The target was an Lrp/AsnC family transcriptional regulator from Actinomadura.

Target sequence: MDGTDLAILAALVDDGRMTNAALAARVGIAESTCAYRVRALRDSGVITRITARLDLGVLGHPINAIIKVRLGSHSRDHVRTLYDRLVDVPGALTVLHVGGDDDFLLHVAVAGPQELRDLILEHVTVHPVVRQTETQLVFEVRDGRGVLTR

Starting binder sequence: SKAEELKEKIESFLEKAKIYGKFLIEIAEEYEKSGDEIYKKLLKELAENFKKFIERELKEIEELAKELQ

Predicted starting complex, target first:
């Protein structure tokens, strides 16, 4: 992966809908070359997917929280099964498998107290392997700078 | 400008304080209605989060105000 590929990636991080023509012009290469490079980056898995960023407050989910999940005695299969379940939790934005006092951090967006309660009870603490949860409010979420030079 | 930074900081703070303050009130109301202990646990945890947020925001506002000179 060379400097041209990195420039293409940086442009797509800013605008995932940028056409091959626009990318080619911005990077200073032929459109056919740009199309080939984009396909190669996608095929190799460097570009995993292109998605939309949504305003969750407008969608009725203005409250962000982190649910810290601590497991009791458990096996690798229990951890994998729980992780798969947690990614499917309604309102879950990100699930992190972490080290330290907690085993998972679950970033969620909810509409109100009843939704948060139901999420915790019906989707997290329902699993016997879960020993404890602790919840924190998230007052702001912002995208970081990332790893690409821009 | 520092004055504009201060204004934006206060506006952001008031907006977040309103949203999350209202959420804490709603949790307290749900606890009062249902008696469900999860709301009591959430209220304790989230009230502490909110307190620390308020303290940090007020300190930042004070620091920005000092920089106006």
């Amino acid at each position: 992966m060379d400097g041209t590929d990195l420039a293409i990636l940086a442009a797509l991080v800013d605008d995932g809908r940028m056409t091959n023509a626009a990318l080619a012009a911005r990077v200073g290469i032929a459109e056919s070359t740009c199309a080939y490079r984009v396909r190669a980056l996608r095929d190799s898995g460097v570009i995993t997917r292109i998605t939309a960023r949504l305003d969750l407050g407008v969608l009725g989910h203005p409250i962000n929280a982190i649910i810290k999940v601590r497991l009791g005695s458990h096996s690798r299969d229990h951890v994998r099964t729980l992780y798969d379940r947690l990614v499917d939790v309604p309102g879950a934005l990100t699930v992190l498998h972490v080290g330290g006092d907690d085993d998972f951090l679950l970033h969620v967006a909810v509409a109100g107290p009843q939704e948060l309660r139901d999420l915790i009870l019906e989707h997290v603490t329902v699993h016997p392997v879960v020993r404890q949860t602790e919840t924190q409010l998230v007052f702001e979420v912002r995208d970081g700078r990332g790893v690409l030079t821009r | 400008s520092k004055a504009e930074e201060l204004k934006e900081k206060i506006e952001s703070f008031l907006e977040k304080a309103k949203i999350y303050g209202k959420f804490l009130i709603e949790i307290a109301e749900e606890y009062e209605k249902s008696g469900d202990e999860i709301y009591k646990k959430l209220l304790k945890e989230l009230a502490e989060n909110f307190k620390k947020f308020i303290e940090r925001e007020l300190k930042e506002i004070e620091e920005l105000a000092k920089e106006l000179q």

All structures and binding outcomes described here were predicted by computation, and none was measured in an assay.

## Variant 1

The binder received Lys16Glu, Phe23Tyr and Leu42Glu. Lys16 had formed a salt bridge with target Glu140, Phe23 had rested against target Ile63, Gly112, Pro113, Leu116 and Leu137, and Leu42 against target Leu116, Ile120 and Thr135. With these swaps, the target was predicted to find the binder a looser partner. No reliable complex emerged. Charge repulsion at position 16 and polar groups on a hydrophobic surface were both plausible causes.

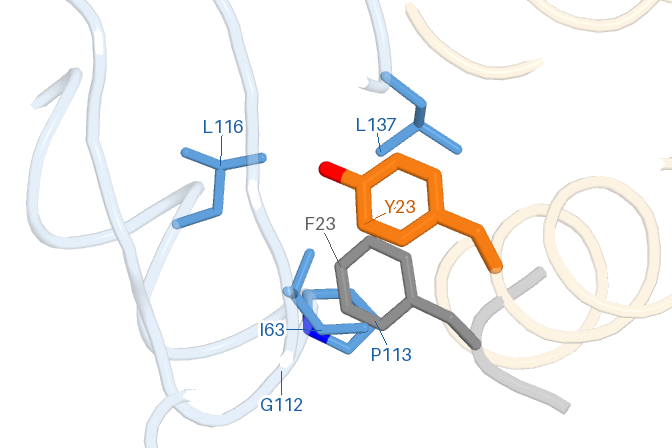
Phe23Tyr, with the old side chain in gray, the new one in orange, and target Ile63, Gly112, Pro113, Leu116 and Leu137 in blue. The close-ups each come from a single predicted structure, whose polar contacts are dashed; the description keeps to bonds found in a majority of the models.

## Variant 2

Phe53Trp replaced a second-helix ring that lay against target Phe139. The swap was predicted to enhance affinity, and the variant became the running best. Tryptophan kept the same partner, and its broader ring probably covered Phe139 more fully.

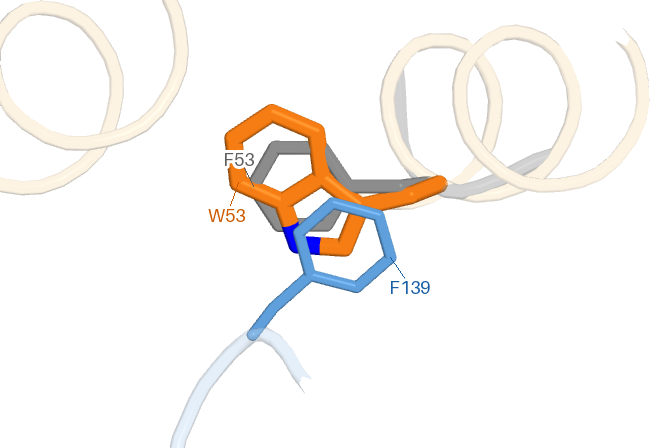
Phe53Trp beside target Phe139.

## Variant 3

Leu46Asn altered a residue touching the target strand at Thr135, Gln136 and Leu137. The prediction flagged it as probably neutral for affinity, and it was set aside. Asn46 hydrogen-bonded to the backbone of Thr135 and Leu137, but binder Asn49 lost its hold on Gln136 and Leu137. The gain and loss may have canceled.

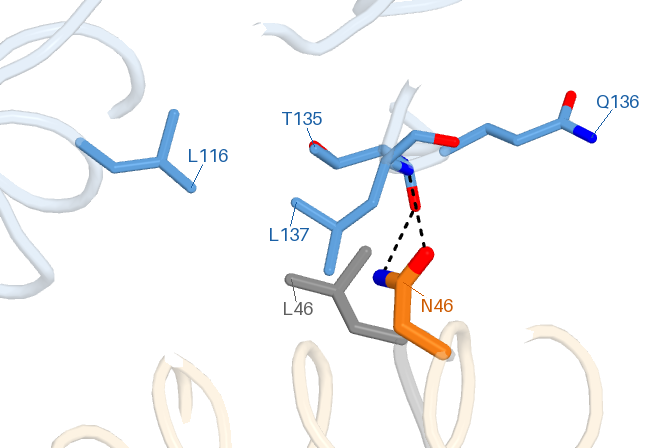
Leu46Asn with target Leu116, Thr135, Gln136 and Leu137.

## Variant 4

Ile19Thr changed a first-helix residue that only grazed target Ile63. Against the running best, the variant roughly tied on predicted affinity and was not kept. Threonine grazed Ile63 too, suggesting that little depended on this contact.

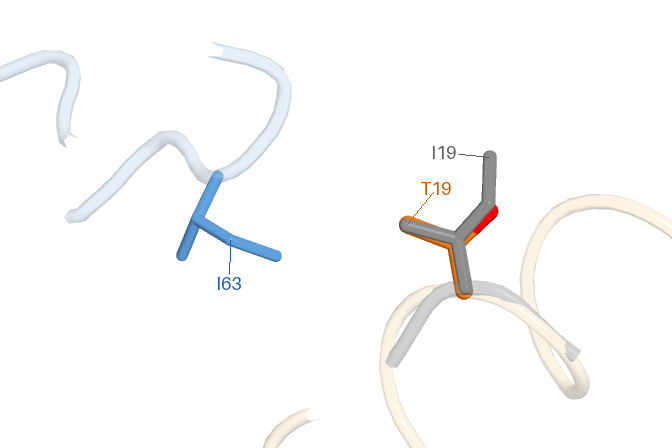
Ile19Thr near target Ile63.

## Variant 5

Phe23Val, Leu46His and Phe50Glu came together. Phe23 had covered the target patch around Ile63 and Pro113, Leu46 had met the Thr135 to Leu137 strand, and Phe50 had touched target Phe139. The target was expected to find this binder a much looser partner. Its placement was too uncertain to read contacts, but shrinking or polarizing three hydrophobic side chains probably removed too much packing.

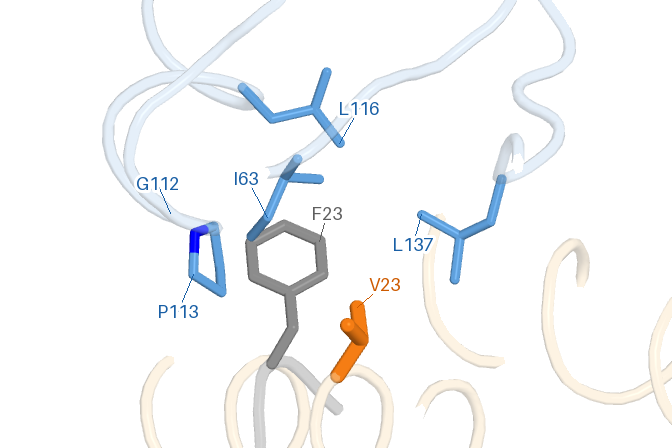
Phe23Val with target Ile63, Gly112, Pro113, Leu116 and Leu137.

## Variant 6

The swaps were Tyr20Thr, Leu42Val and Glu45Arg. Tyr20 had contacted target Ile63, Leu137 and Phe139 and hydrogen-bonded to the Val138 backbone. Leu42 had touched target Leu116, Ile120 and Thr135, while Glu45 had met target Glu134 and bonded to the Thr135 backbone. The combination sharply reduced predicted affinity. No dependable binding mode was found. Threonine and valine may have been too short to reach their partners, though no single swap could be blamed.

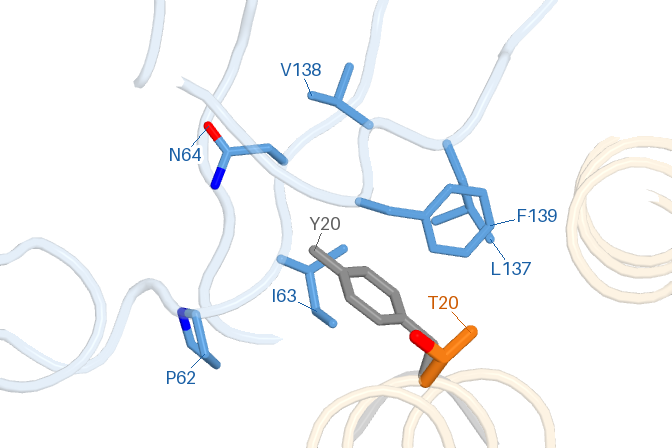
Tyr20Thr with target Ile63, Leu137, Val138 and Phe139.

## Variant 7

Phe23Leu removed the ring spanning target Ile63, Gly112, Pro113, Leu116 and Leu137. It was flagged as making little difference to computed affinity and was not adopted. Leucine retained the first three partners but lost both target leucines, and binder Asn49 slipped off target Phe139. A moderately large hydrophobic side chain apparently sufficed here.

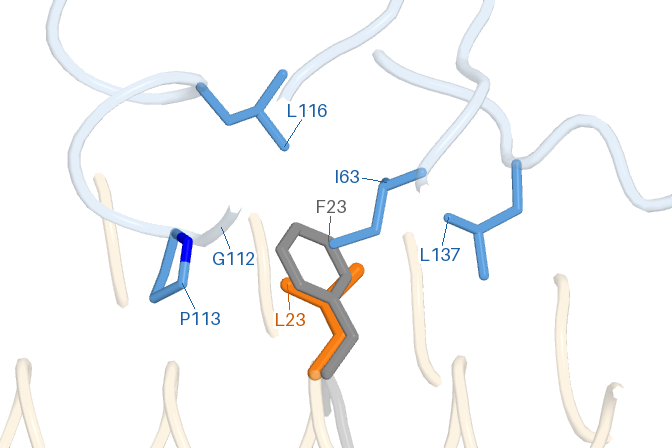
Phe23Leu with target Ile63, Gly112, Pro113, Leu116 and Leu137.

## Variant 8

This variant combined Tyr20Arg, Asp36Tyr and Trp53Arg. Tyr20 and Trp53 had both touched target Phe139, and Asp36, in the binder's loop, had formed a salt bridge with target Arg117. The variant lost to the running best on predicted affinity. It gave no trustworthy complex, perhaps because two aromatic contacts and a charge pair were disturbed at once.

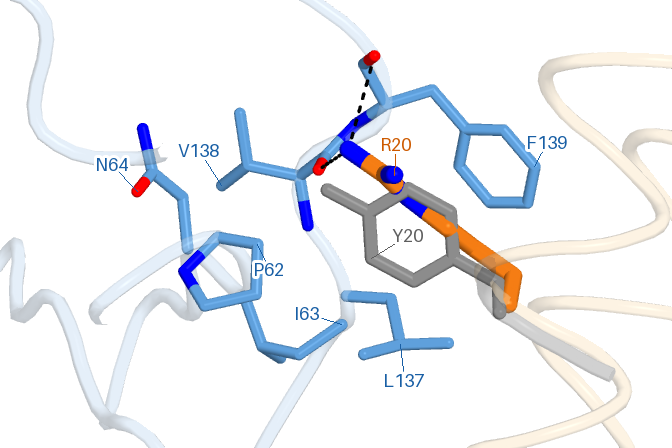
Tyr20Arg with target Ile63, Leu137, Val138 and Phe139.

## Variant 9

Ile27Thr and Ile38Phe joined Leu46Asn. Ile27 had touched target Pro113, Ile38 the target helix at Arg117, Ile120 and Leu121, and Leu46 the Thr135 to Leu137 strand. The target was predicted to find this binder a tighter partner, making it the running best.

Thr27 stayed on Pro113, Phe38 met Leu116, Arg117 and Ile120, and Asn46 again bonded to the Thr135 and Leu137 backbone. Binder Ile19 gained target Pro62, while binder Glu30 lost Pro113 and binder Asn49 lost its packing on Gln136 and its bond to Leu137. Since Leu46Asn alone had been neutral, the gain probably required at least one of its companions.

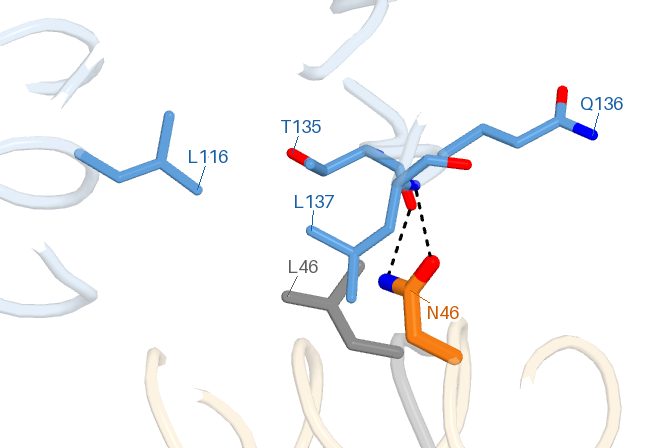
Leu46Asn with target Leu116, Thr135, Gln136 and Leu137.

## Variant 10

Phe23His, Glu26Arg and Asp36Lys were introduced together. Phe23 and Glu26 had both touched target Pro113, and Asp36 had paired with target Arg117. In the modeled complex, the changes reduced affinity.

His23 lacked the ring's former contacts with target Gly112 and Leu116, and Lys36 put a positive charge beside Arg117. Arg26 bonded to the target Ala111 backbone and binder Asn49 regained the strand, but binder Asn46 lost both backbone bonds. Repulsion and poorer packing likely outweighed the gains.

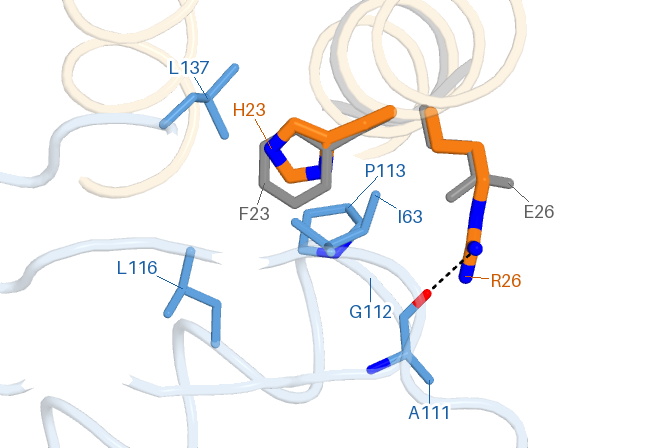
Phe23His and Glu26Arg with target Ile63, Ala111, Pro113 and Leu137.

## Variant 11

Asn49Phe enlarged a residue that now only brushed target Gln136 and Phe139. The prediction flagged a loss of affinity. Phe49 lay against Gln136, and the contacts did not explain the decline, although a bulky ring may have been a poor match for this polar neighbor.

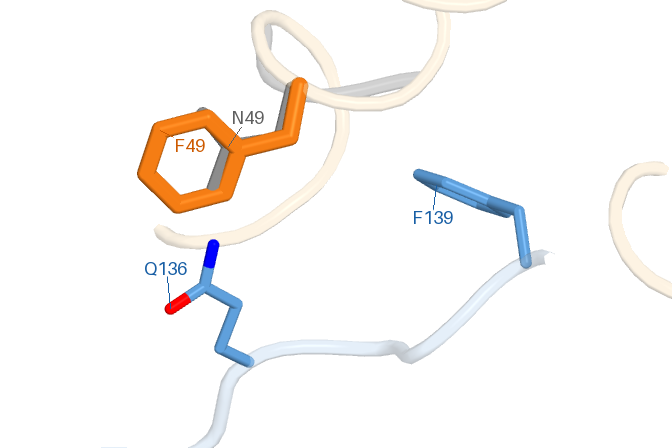
Asn49Phe with target Gln136 and Phe139.

## Variant 12

The swaps were Lys16Asn, Ile19Thr and Asn49Pro. Lys16 by now only skimmed target Phe139, Ile19 touched target Pro62, and Asn49 brushed target Gln136 and Phe139. The variant won on predicted affinity and became the running best. Asn16 hydrogen-bonded to the Phe139 backbone, whereas Thr19 and Pro49 made only marginal contacts. The new bond was a plausible contributor, but Lys16Asn was never tested alone.

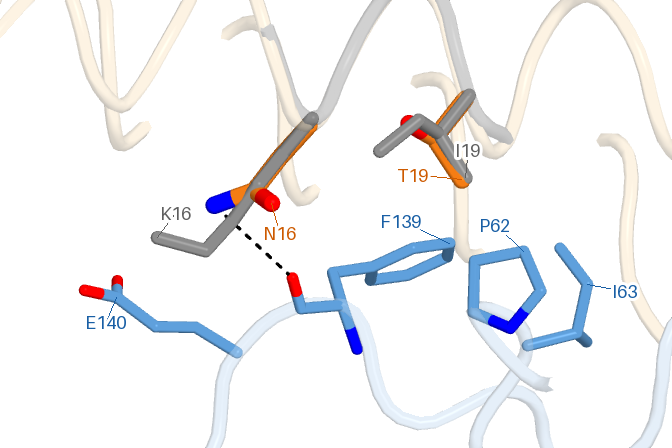
Lys16Asn and Ile19Thr with target Pro62, Ile63, Phe139 and Glu140.

## Variant 13

Phe23Leu returned with Ala47Val and Lys51Leu. Phe23 still covered the target patch around Ile63 and Pro113, while the other two had no stable target partner. The target was expected to find the binder an essentially unchanged partner, so the swaps were dropped. Leu23 kept all the ring's contacts except Leu116, which binder Phe38 picked up, and Val47 and Leu51 made none. Position 23 again appeared to tolerate leucine.

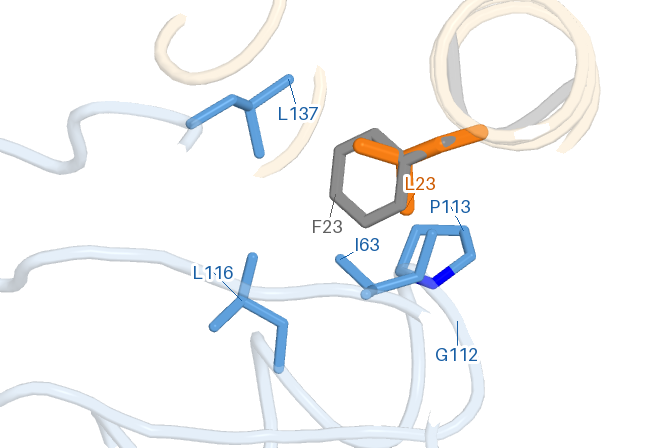
Phe23Leu with target Ile63, Gly112, Pro113, Leu116 and Leu137.

## Variant 14

Lys44Gln, Arg56Gln and Glu57Thr removed three charges from the second helix. Lys44 and Arg56 had no lasting target contact, but Glu57 sat close to target Glu140. The combination enhanced predicted affinity and became the running best. None of the new residues held the target, though binder Thr19 settled against target Pro62. Relief of repulsion between the two glutamates was a likely, but unisolated, explanation.

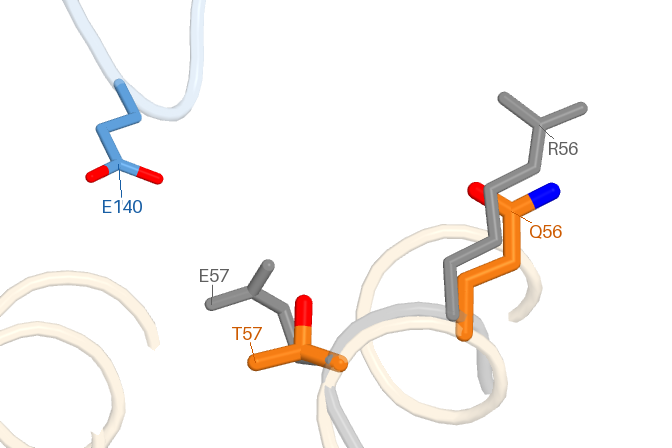
Glu57Thr and Arg56Gln with target Glu140.

## Variant 15

Glu4Leu, Glu8Arg and Lys52Asp changed three residues without persistent target contacts. The variant was flagged as having little effect on computed affinity and was not retained. The replacements also stayed clear of the target. Binder Trp53 gained packing and a hydrogen bond with target Glu140, without evident benefit.

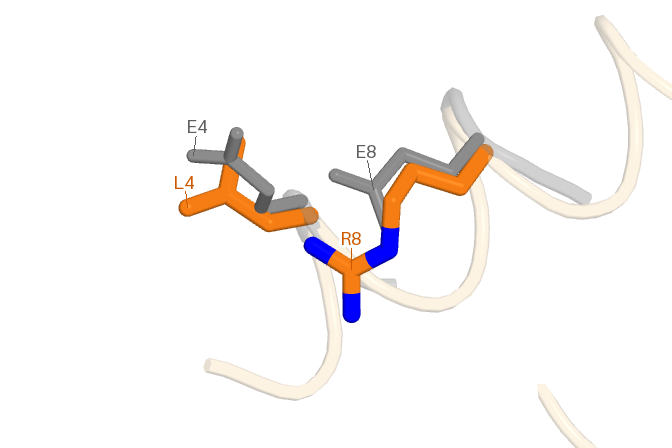
Glu8Arg and Glu4Leu, with no target residue close enough to be drawn.

## Variant 16

Ala47Val altered a second-helix residue with no regular target partner. It about tied the running best on predicted affinity and was left out. Valine found no partner either, and binder Thr19 lost target Pro62, suggesting that this contact mattered little.

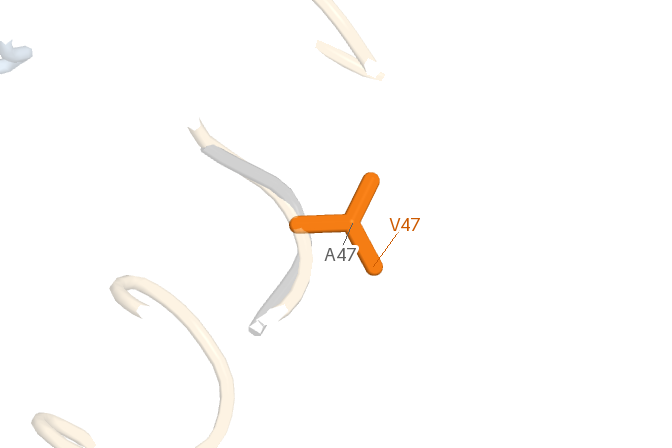
Ala47Val, with no target residue close enough to be drawn.

## The resulting design

The overall best was variant 14, which also carried the swaps of variants 2, 9 and 12. Its predicted binding was far better than that of the starting design, and its interface was modeled with confidence.

Final binder sequence: SKAEELKEKIESFLENAKTYGKFLIETAEEYEKSGDEFYKKLLQENAEPFKKWIEQTLKEIEELAKELQ

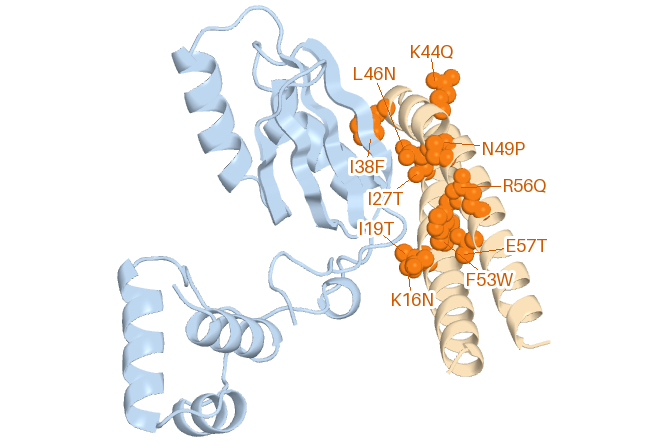
The final complex, with the target in pale blue, the binder in pale orange and the side chains that differ from the start as orange spheres.

The predictions favored a binder that covered the target's hydrophobic surface with sizable side chains. Binder Tyr20 and Phe23 lay over target Ile63 and Leu137, with Phe23 extending to Pro113, and leucine was an acceptable substitute at 23. Binder Phe38 and Leu42 met the target helix from Leu116 to Ile120. Binder Phe50 and Trp53 covered target Phe139, and Phe53Trp was the only swap to improve predicted affinity on its own.

Around this core, the favored design offered hydrogen bonds to exposed target backbone, from binder Asn16, Tyr20, Lys41, Glu45 and Asn46. It also kept an acidic residue at 36 opposite target Arg117 and a neutral one at 57, where glutamate had lain near target Glu140.

The predictions argued against phenylalanine at 49. With less certainty, because the swaps came in groups, they disfavored small or charged replacements in the hydrophobic core and like charges facing target Arg117 or Glu140. Swaps at binder positions 4, 8, 47, 51 and 52, which did not engage the target, offered no predicted advantage.